Student: A phenylalanine sits on a strand of the target, the endoribonuclease YoeB from Selenomonas, at a site that also takes in nearby helices. Our binder is a nanobody, and both chains are numbered sequentially, with no antibody scheme.

The target is: MKVDNIVFTPESKSDLEYWRSIQAWKTMDRIKALIQDTVQNGYGGIGKPEPLKEKRFQGSWSKRINKEHRLIFRIRNNTLEIVSCRTHYGR

The starting nanobody is: QVQLVESGGGSVQAGGSLRLSCAASGSIFSINAMGWFRQAPGKEREGVAALPTALDFTYYANSVKGRFTVSLDNAKNTVYLQMNSLKPEDTALYYCAAAYLWRVGGFLARDVNYWGQGTQVTVSA

Predicted structure:
């Protein structure tokens, strides 16, 4: 319900380093806006929030960064976990 | 094991500026927040400024907003505190801090997992 803490998984940190390395500042700003909105609105809000069906993402939701990429996150025990913020094809 | 090493402290006249640095080393991949605390003589250690290590969401204590800027150089694993328009009330021992979780809207001593040894900042009238 309420978000008190934020944590980033190793995958999401790697995704952010990728965006930073190619100077994708608009993408970084969008990710930041989605996270700020999620702190306020949880599974609602901007970015067309949708629950994910895949087993490895059980309990996770997505919000759209752009046409190609999504922010994948979950909220547990008042902690927002940022799981991924770059779509990884061929994993 | 995370080690934090501060530098950049010193003496300055009121209105002056200082920049503190804190280099992190060791098992830093689990750290999600870094920032600064300060402790004046006879007072409890208080959070000054912090940000998560992945993005530049910033937290500032009300007493330093608009004067201090916290930032992180991800390539060097170094957090900085740029302190402008310094006041005698800013005189304190400044500690670098690292935490496993980033707290929304605050940076509390009880959340800190690793501390630096501290660097003294003295602001004369």
């Amino acid at each position: 319900m309420k978000v008190d803490n934020i944590v980033f998984t190793p995958e999401s940190k790697s995704d952010l380093e990728y965006w930073r390395s190619i100077q994708a500042w608009k993408t970084m700003d969008r990710i930041k806006a989605l996270i700020q909105d999620t702190v306020q609105n949880g599974y609602g809000g901007i970015g067309k929030p949708e629950p994910l069906k895949e087993k490895r993402f059980q309990g996770s939701w997505s919000k759209r960064i752009n046409k190609e990429h999504r922010l994948i996150f979950r909220i547990r025990n008042n902690t927002l976990e940022i799981v991924s913020c770059r779509t990884h094809y061929g994993r | 094991q995370v080690q934090l090493v501060e530098s950049g402290g010193g003496s300055v006249q009121a209105g002056g500026s200082l920049r503190l640095s804190c280099a992190a080393s060791g098992s830093i991949f689990s750290i999600n927040a870094m920032g600064w605390f300060r402790q004046a003589p006879g007072k409890e250690r208080e959070g000054v400024a912090a940000l998560p290590t992945a993005l530049d969401f910033t937290y500032y204590a009300n007493s330093v907003k608009g004067r201090f800027t916290v930032s992180l150089d991800n390539a060097k694993n170094t957090v900085y505190l740029q302190m402008n328009s310094l006041k005698p009330e800013d005189t304190a021992l400044y500690y670098c801090a690292a935490a496993y979780l980033w707290r929304v809207g605050g940076f509390l001593a009880r959340d800190v997992n690793y501390w630096g040894q501290g660097t003294q900042v003295t602001v004369s009238a």

How do they meet?

Tutor: Every structure and every effect on binding here is a computed judgment from a model of the interface, with nothing measured. That phenylalanine, target Phe8, lies against Ala54 and Leu55 of the nanobody's CDR2 loop. CDR1 hydrogen-bonds to target Lys13, while CDR3 pairs its backbone with target Asp4 and Ile6.

Student: The starting nanobody is the running best, then. What about the swap L55W, where leucine rests on target Phe8 and Leu16?

Tutor: This candidate is predicted to bind worse, and it has no reliable placement. Tryptophan is probably too bulky for the space leucine fills.

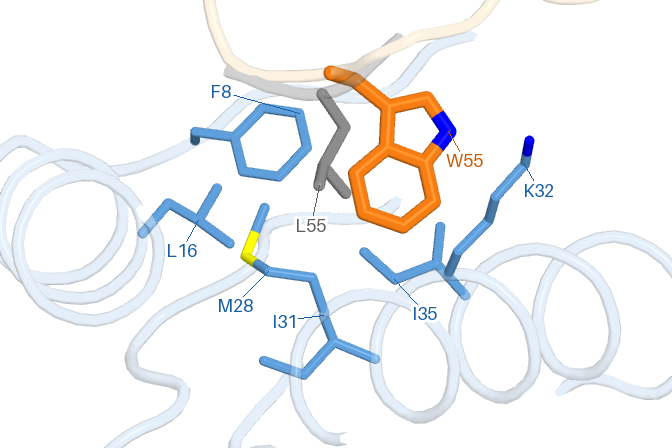
L55W near target Phe8, Leu16 and Ile35, with the old side chain gray, the new one orange and target residues blue. These views use one predicted model apiece and draw its polar contacts as dashes; the discussion ignores those that don't recur across predictions.

Student: And N32D/F57L/L101Q? Asn32 hydrogen-bonds to the target's Lys13 and Phe8 backbone, Phe57 touches its Lys32, Ile35 and Gln36, and Leu101 its Asn5 and Val7.

Tutor: Predicted affinity is about level, so the start stays. Asp32 gains a salt bridge to target Lys13, but Leu57 loses target Ile35, Gln101 loses target Asn5, and binder Asp56 loses its salt bridge to target Lys32. Gain and losses may cancel.

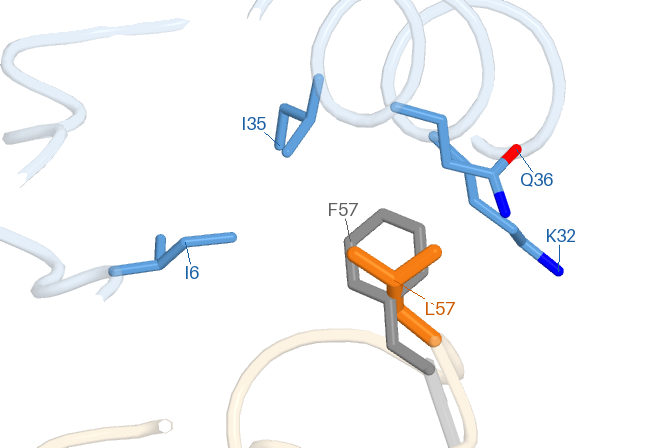
F57L beside target Ile6, Lys32, Ile35 and Gln36.

Student: In T53I/Y100D, Thr53 has no steady partner and Tyr100 grazes target Val7. What happens?

Tutor: The pair is expected to hurt. Ile53 just reaches target Arg20 and Asp100 still grazes Val7, so the contacts don't explain it.

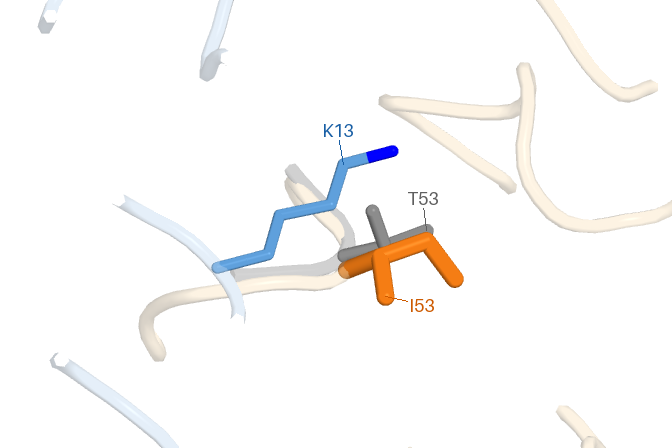
T53I with target Lys13.

Student: What of S30T/A54S/F57W? Ser30 brushes target Lys13, Ala54 touches target Phe8 and has a backbone hydrogen bond to Arg20, and Phe57 lies along target Lys32, Ile35 and Gln36.

Tutor: It is a better predicted binder and becomes the running best. Thr30 and Ser54 keep the old contacts, while Trp57 meets target Ile6, Lys32 and Gln36, and binder Asp56 loses its salt bridge. The larger ring's reach to Ile6 may help, though this candidate cannot separate the swaps.

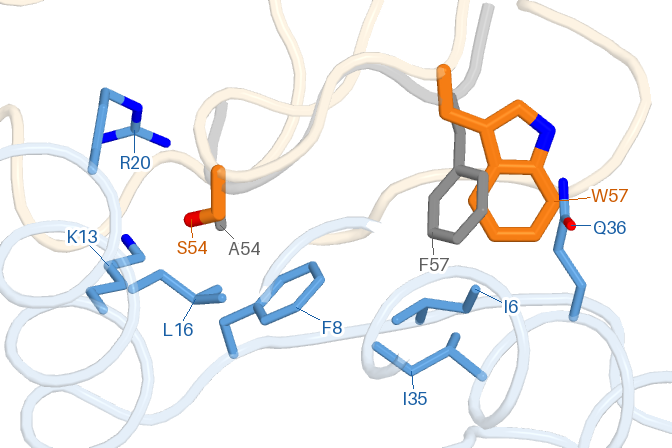
F57W and A54S among target Ile6, Phe8, Arg20, Ile35 and Gln36.

Student: How about R103P, where arginine only skims target Asp4 and Asn5?

Tutor: Predicted affinity decreases sharply, and no dependable complex emerges. The binder residues on either side pair with the target's backbone, and proline's constrained ring probably distorts that stretch.

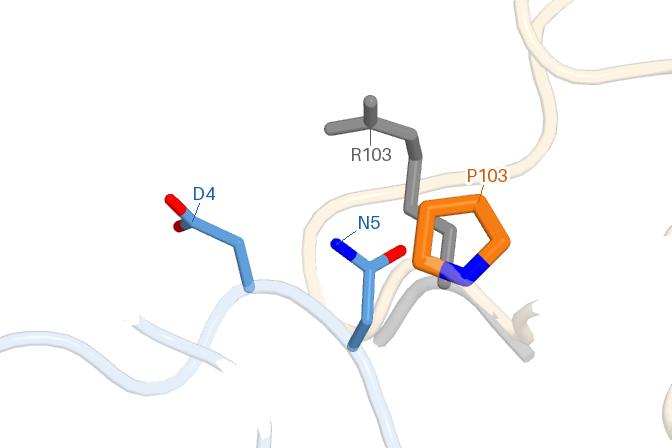
R103P next to target Asp4 and Asn5.

Student: And N32D/Y100H? Asn32 now touches target Val7 besides bonding to Phe8 and Lys13, and Tyr100 grazes Val7.

Tutor: This is predicted to bind better, and both swaps join the running best. Asp32 keeps the bond to target Phe8, presses against it and forms a salt bridge with Lys13, while His100 remains marginal. Pairing opposite charges is a plausible cause, but neither swap is tested alone.

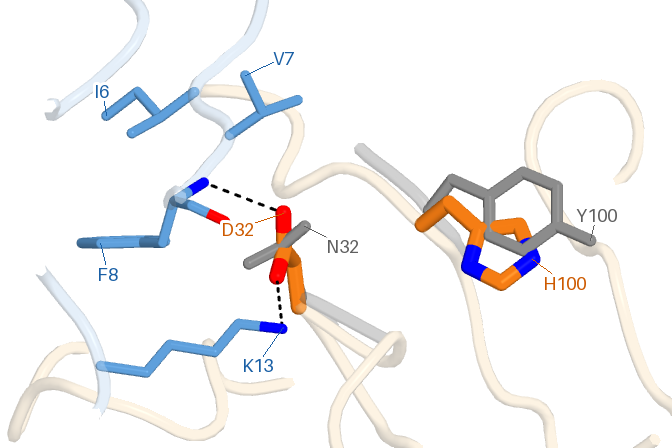
N32D and Y100H near target Val7, Phe8 and Lys13.

Student: What does S54Q/W57D/W102G do? Ser54 contacts target Phe8 and Arg20, Trp57 now covers target Ile6, Ile35 and Gln36, and Trp102 touches Ile6 and pairs with its backbone.

Tutor: It is a far poorer predicted binder, with no trustworthy position on the target. Removing both tryptophans probably strips the hydrophobic cover from target Ile6.

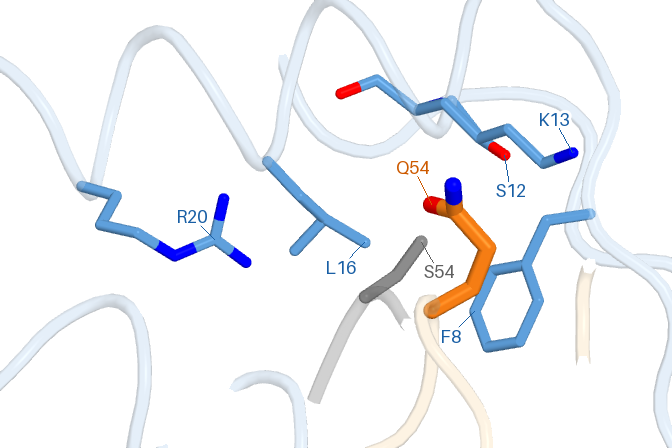
S54Q overlaid on the earlier design's pose, near target Phe8, Lys13, Leu16 and Arg20.

Student: Take I31R/D56M/L101F. The backbones of binder Ile31 and Asp56 bond to target Lys13 and Lys32 respectively, and Leu101 touches target Asn5.

Tutor: These swaps are expected to hurt badly. The binding arrangement is uncertain, so blame is too, though an arginine near target Lys13 could be repelled.

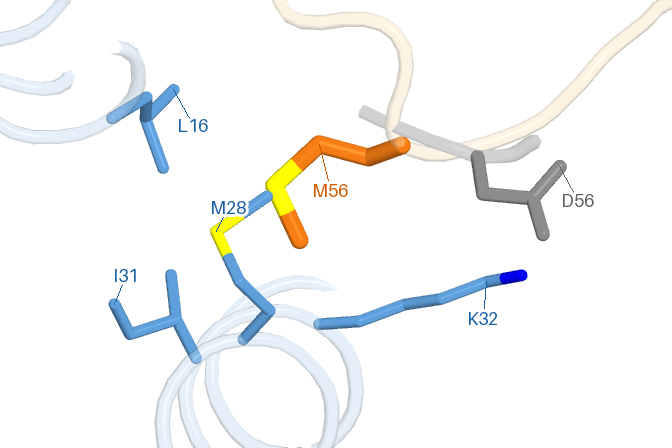
D56M with target Leu16, Met28, Ile31 and Lys32.

Student: What about T30Y/S54M/R103K? Thr30 brushes target Lys13, Ser54 contacts target Phe8 and Arg20, and Arg103 now hydrogen-bonds to target Asn5.

Tutor: Predicted affinity decreases greatly. Tyr30 stays peripheral and Lys103 keeps the bond, but Met54 leaves its partners for target Lys13 and Leu16, and binder Asp32 stops pressing on Phe8. The long methionine may be crowding this corner.

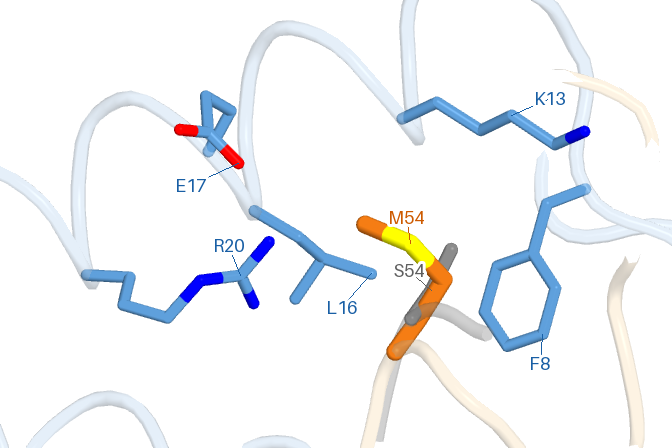
S54M among target Phe8, Lys13, Leu16 and Arg20.

Student: And W57F, putting phenylalanine back where tryptophan covers target Ile6, Ile35 and Gln36?

Tutor: The candidate is predicted to bind much worse. Phe57 touches target Lys32, Ile35 and Gln36 but misses Ile6. As a lone swap, it suggests that tryptophan's value lies in spanning from helix to strand.

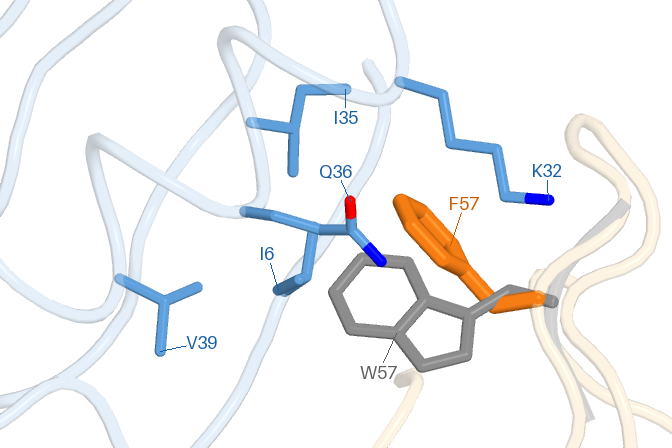
W57F beside target Ile6, Lys32, Ile35 and Gln36.

Student: L55I/R103T changes the leucine on target Phe8 and Leu16 and the arginine bonded to target Asn5. How does it fare?

Tutor: It is a much poorer predicted binder, without a convincing placement. Both new side chains branch close to the backbone, which may fit badly at either position.

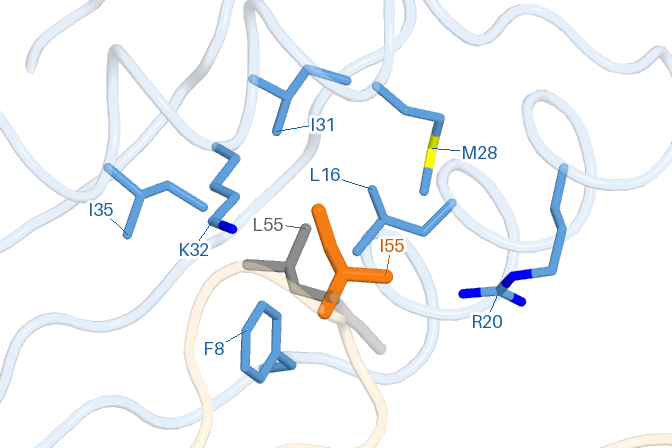
L55I overlaid on the earlier design's pose, near target Phe8, Leu16 and Ile35.

Student: And I31L/L55K/L101W? Binder Ile31 bonds to target Lys13, Leu55 rests on target Phe8 and Leu16, and Leu101 on target Asn5.

Tutor: Predicted affinity decreases steeply, and the geometry is unresolved. A charged lysine in leucine's hydrophobic spot is a likely culprit, though the others may contribute.

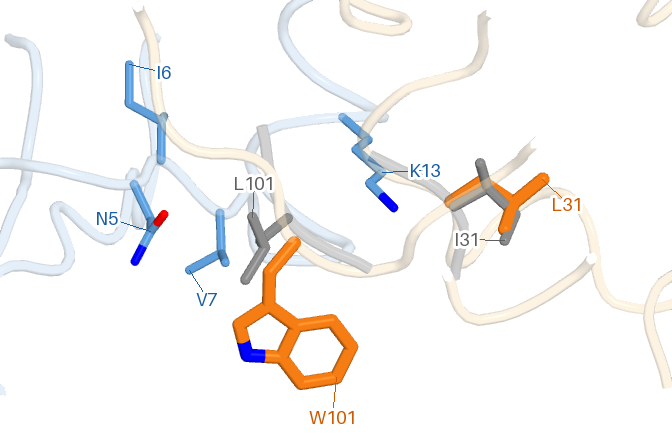
L101W and I31L overlaid on the earlier design's pose, near target Asn5, Val7 and Lys13.

Student: In I31V/D56V, both old residues bond through their backbones, to target Lys13 and Lys32 respectively. What is the effect?

Tutor: The pair is expected to hurt greatly. Val56 keeps its bond, but Val31 only skims target Lys13, and binder Asp32 no longer presses on target Phe8. Side chains may matter here by holding the loop in position.

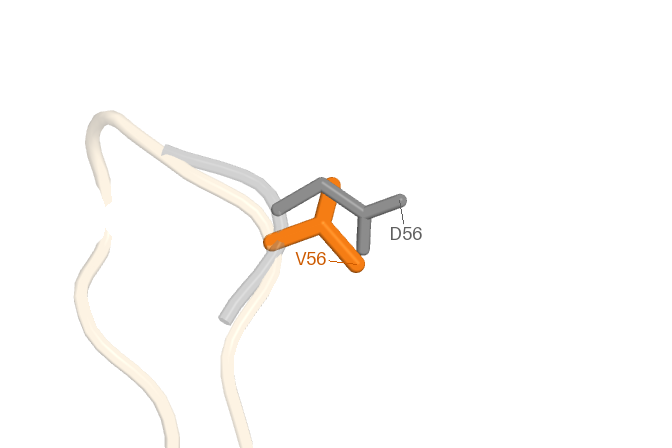
D56V, with no target residue close enough to draw.

Student: What about V104P? Valine nestles against target Asp4, Ile6 and Val39, and pairs with the Asp4 backbone.

Tutor: It is predicted to bind far worse, with no credible docking. Proline lacks an amide hydrogen, so it probably breaks the backbone pairing.

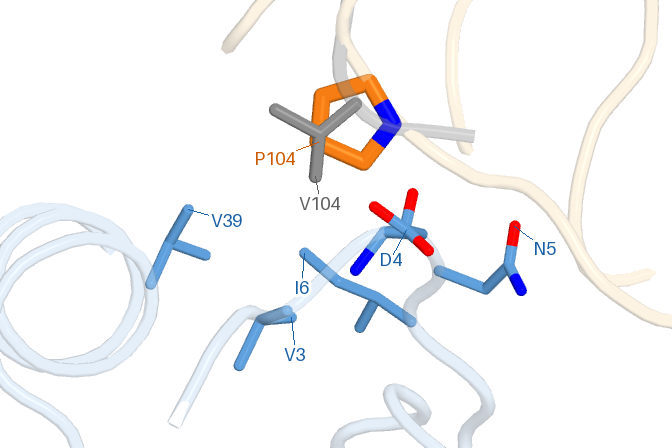
V104P overlaid on the earlier design's pose, near target Asp4, Ile6 and Val39.

Student: And D32N/S54W, where Asp32 engages target Phe8 and Lys13, and Ser54 target Phe8 and Arg20?

Tutor: Predicted affinity decreases a great deal. Asn32 keeps the Phe8 backbone bond but loses Lys13, while Trp54 adds contacts with target Lys13 and Leu16. The missing salt bridge, crowding by tryptophan, or both could be responsible.

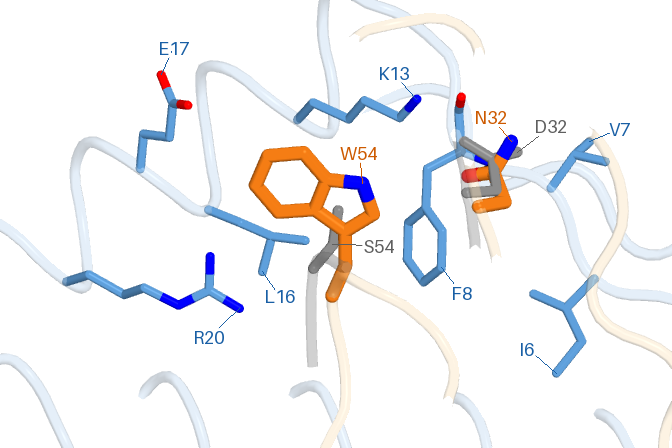
S54W and D32N among target Phe8, Lys13, Leu16 and Arg20.

Student: S54D/W57D/R103H alters the serine by target Phe8 and Arg20, the tryptophan on target Ile6, Ile35 and Gln36, and the arginine bonded to target Asn5. What follows?

Tutor: A far poorer predicted binder, whose position is uncertain. Aspartate seems ill suited to replace a large ring against two isoleucines, but its share is unknown.

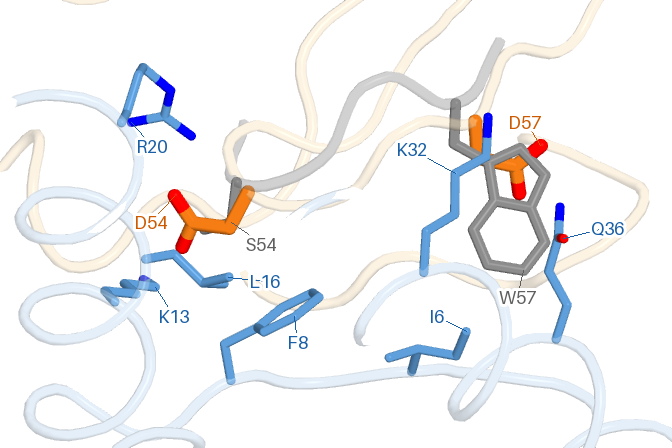
S54D and W57D overlaid on the earlier design's pose, near target Ile6, Phe8, Arg20 and Gln36.

Student: How about T53S/R103Y/V104A? Thr53 grazes target Arg20, Arg103 bonds to target Asn5, and Val104 sits against target Asp4, Ile6 and Val39.

Tutor: These are expected to hurt severely, and no clear complex forms in the model. Alanine may underfill valine's place, and losing the arginine could add to that.

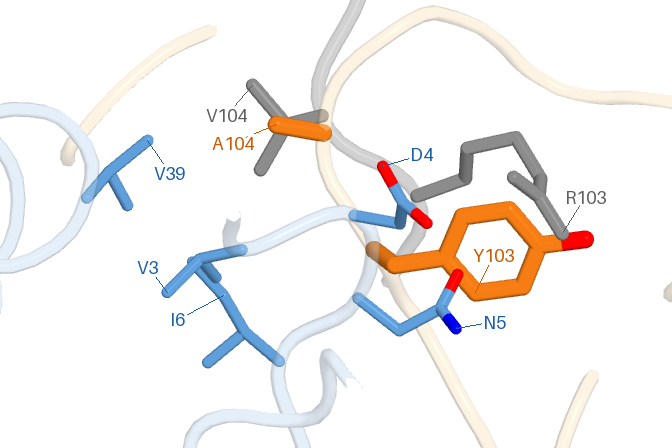
V104A and R103Y overlaid on the earlier design's pose, near target Asp4, Asn5, Ile6 and Val39.

Student: And P52A, where proline has no steady contact with the target?

Tutor: Predicted affinity increases, making this the running best. Ala52 has no steady partner either, and binder Trp57 loses target Gln36, so contacts don't account for the gain. Perhaps CDR2 settles more easily without proline.

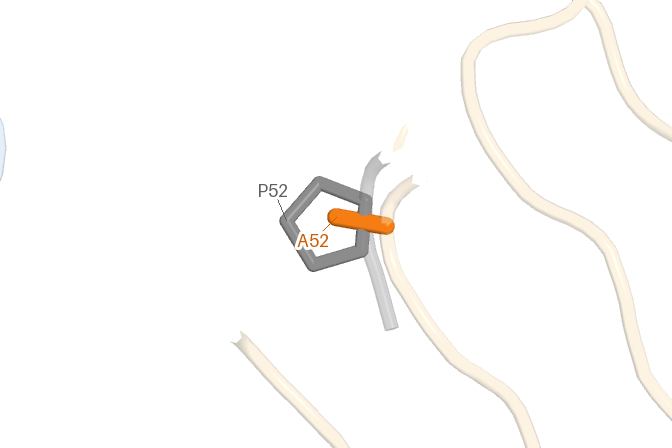
P52A, with no target residue near enough to show.

Student: What about W57V/V104L? Trp57 covers target Ile6 and Ile35, and Val104 meets target Asp4, Ile6 and Val39.

Tutor: It is predicted to bind worse. Leu104 keeps valine's contacts and adds target Val3, but Val57 has no steady partner, so the lost ring is the likelier cause.

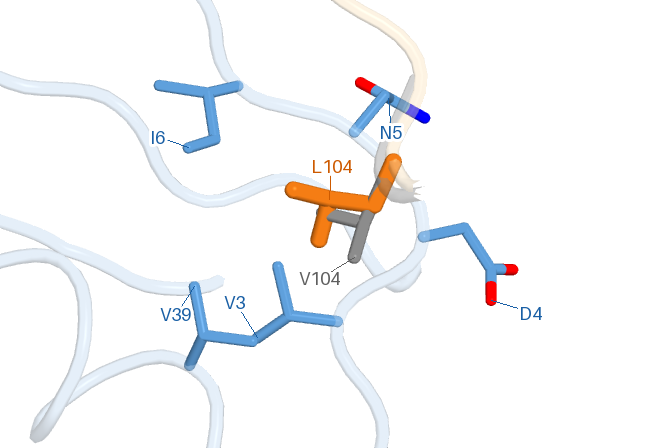
V104L beside target Val3, Asp4, Ile6 and Val39.

Student: Which candidate is best overall?

Tutor: The one carrying S30T/N32D/P52A/A54S/F57W/Y100H. It is predicted to bind far better than the start, and its interface is modelled with confidence.

Its sequence is: QVQLVESGGGSVQAGGSLRLSCAASGSIFTIDAMGWFRQAPGKEREGVAALATSLDWTYYANSVKGRFTVSLDNAKNTVYLQMNSLKPEDTALYYCAAAHLWRVGGFLARDVNYWGQGTQVTVSA

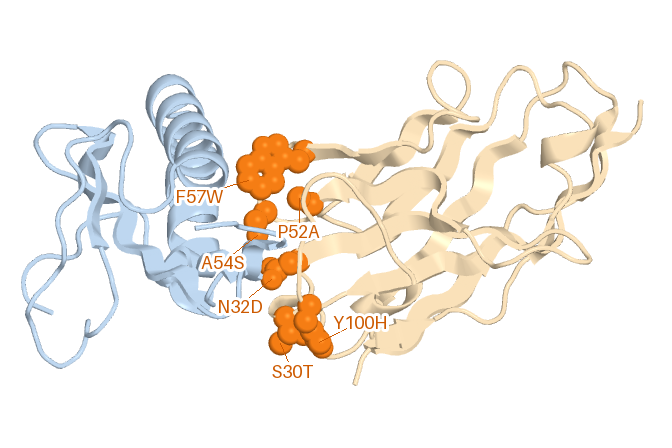
The final complex, with the target pale blue, the binder pale orange and side chains that differ from the start as orange spheres.

Student: So what does this target want from a binder?

Tutor: The predictions favor tryptophan at binder position 57, spanning target Ile6 and Ile35, and leucine at 55 against target Phe8 and Leu16. They also prefer alanine to proline at 52. Single swaps support all three. On the weaker evidence of combined swaps, they favor aspartate at 32 facing target Lys13, a small residue at 54, and keeping binder Ile31 and Arg103.

In CDR3, the favored design has Trp102 and Val104 pairing with the target's backbone while their hydrophobic side chains cover its Ile6. The predictions argue against proline at 103 or 104, a smaller side chain at 57 and tryptophan at 55, and more tentatively against bulk at 54 or charge at 55 and 57.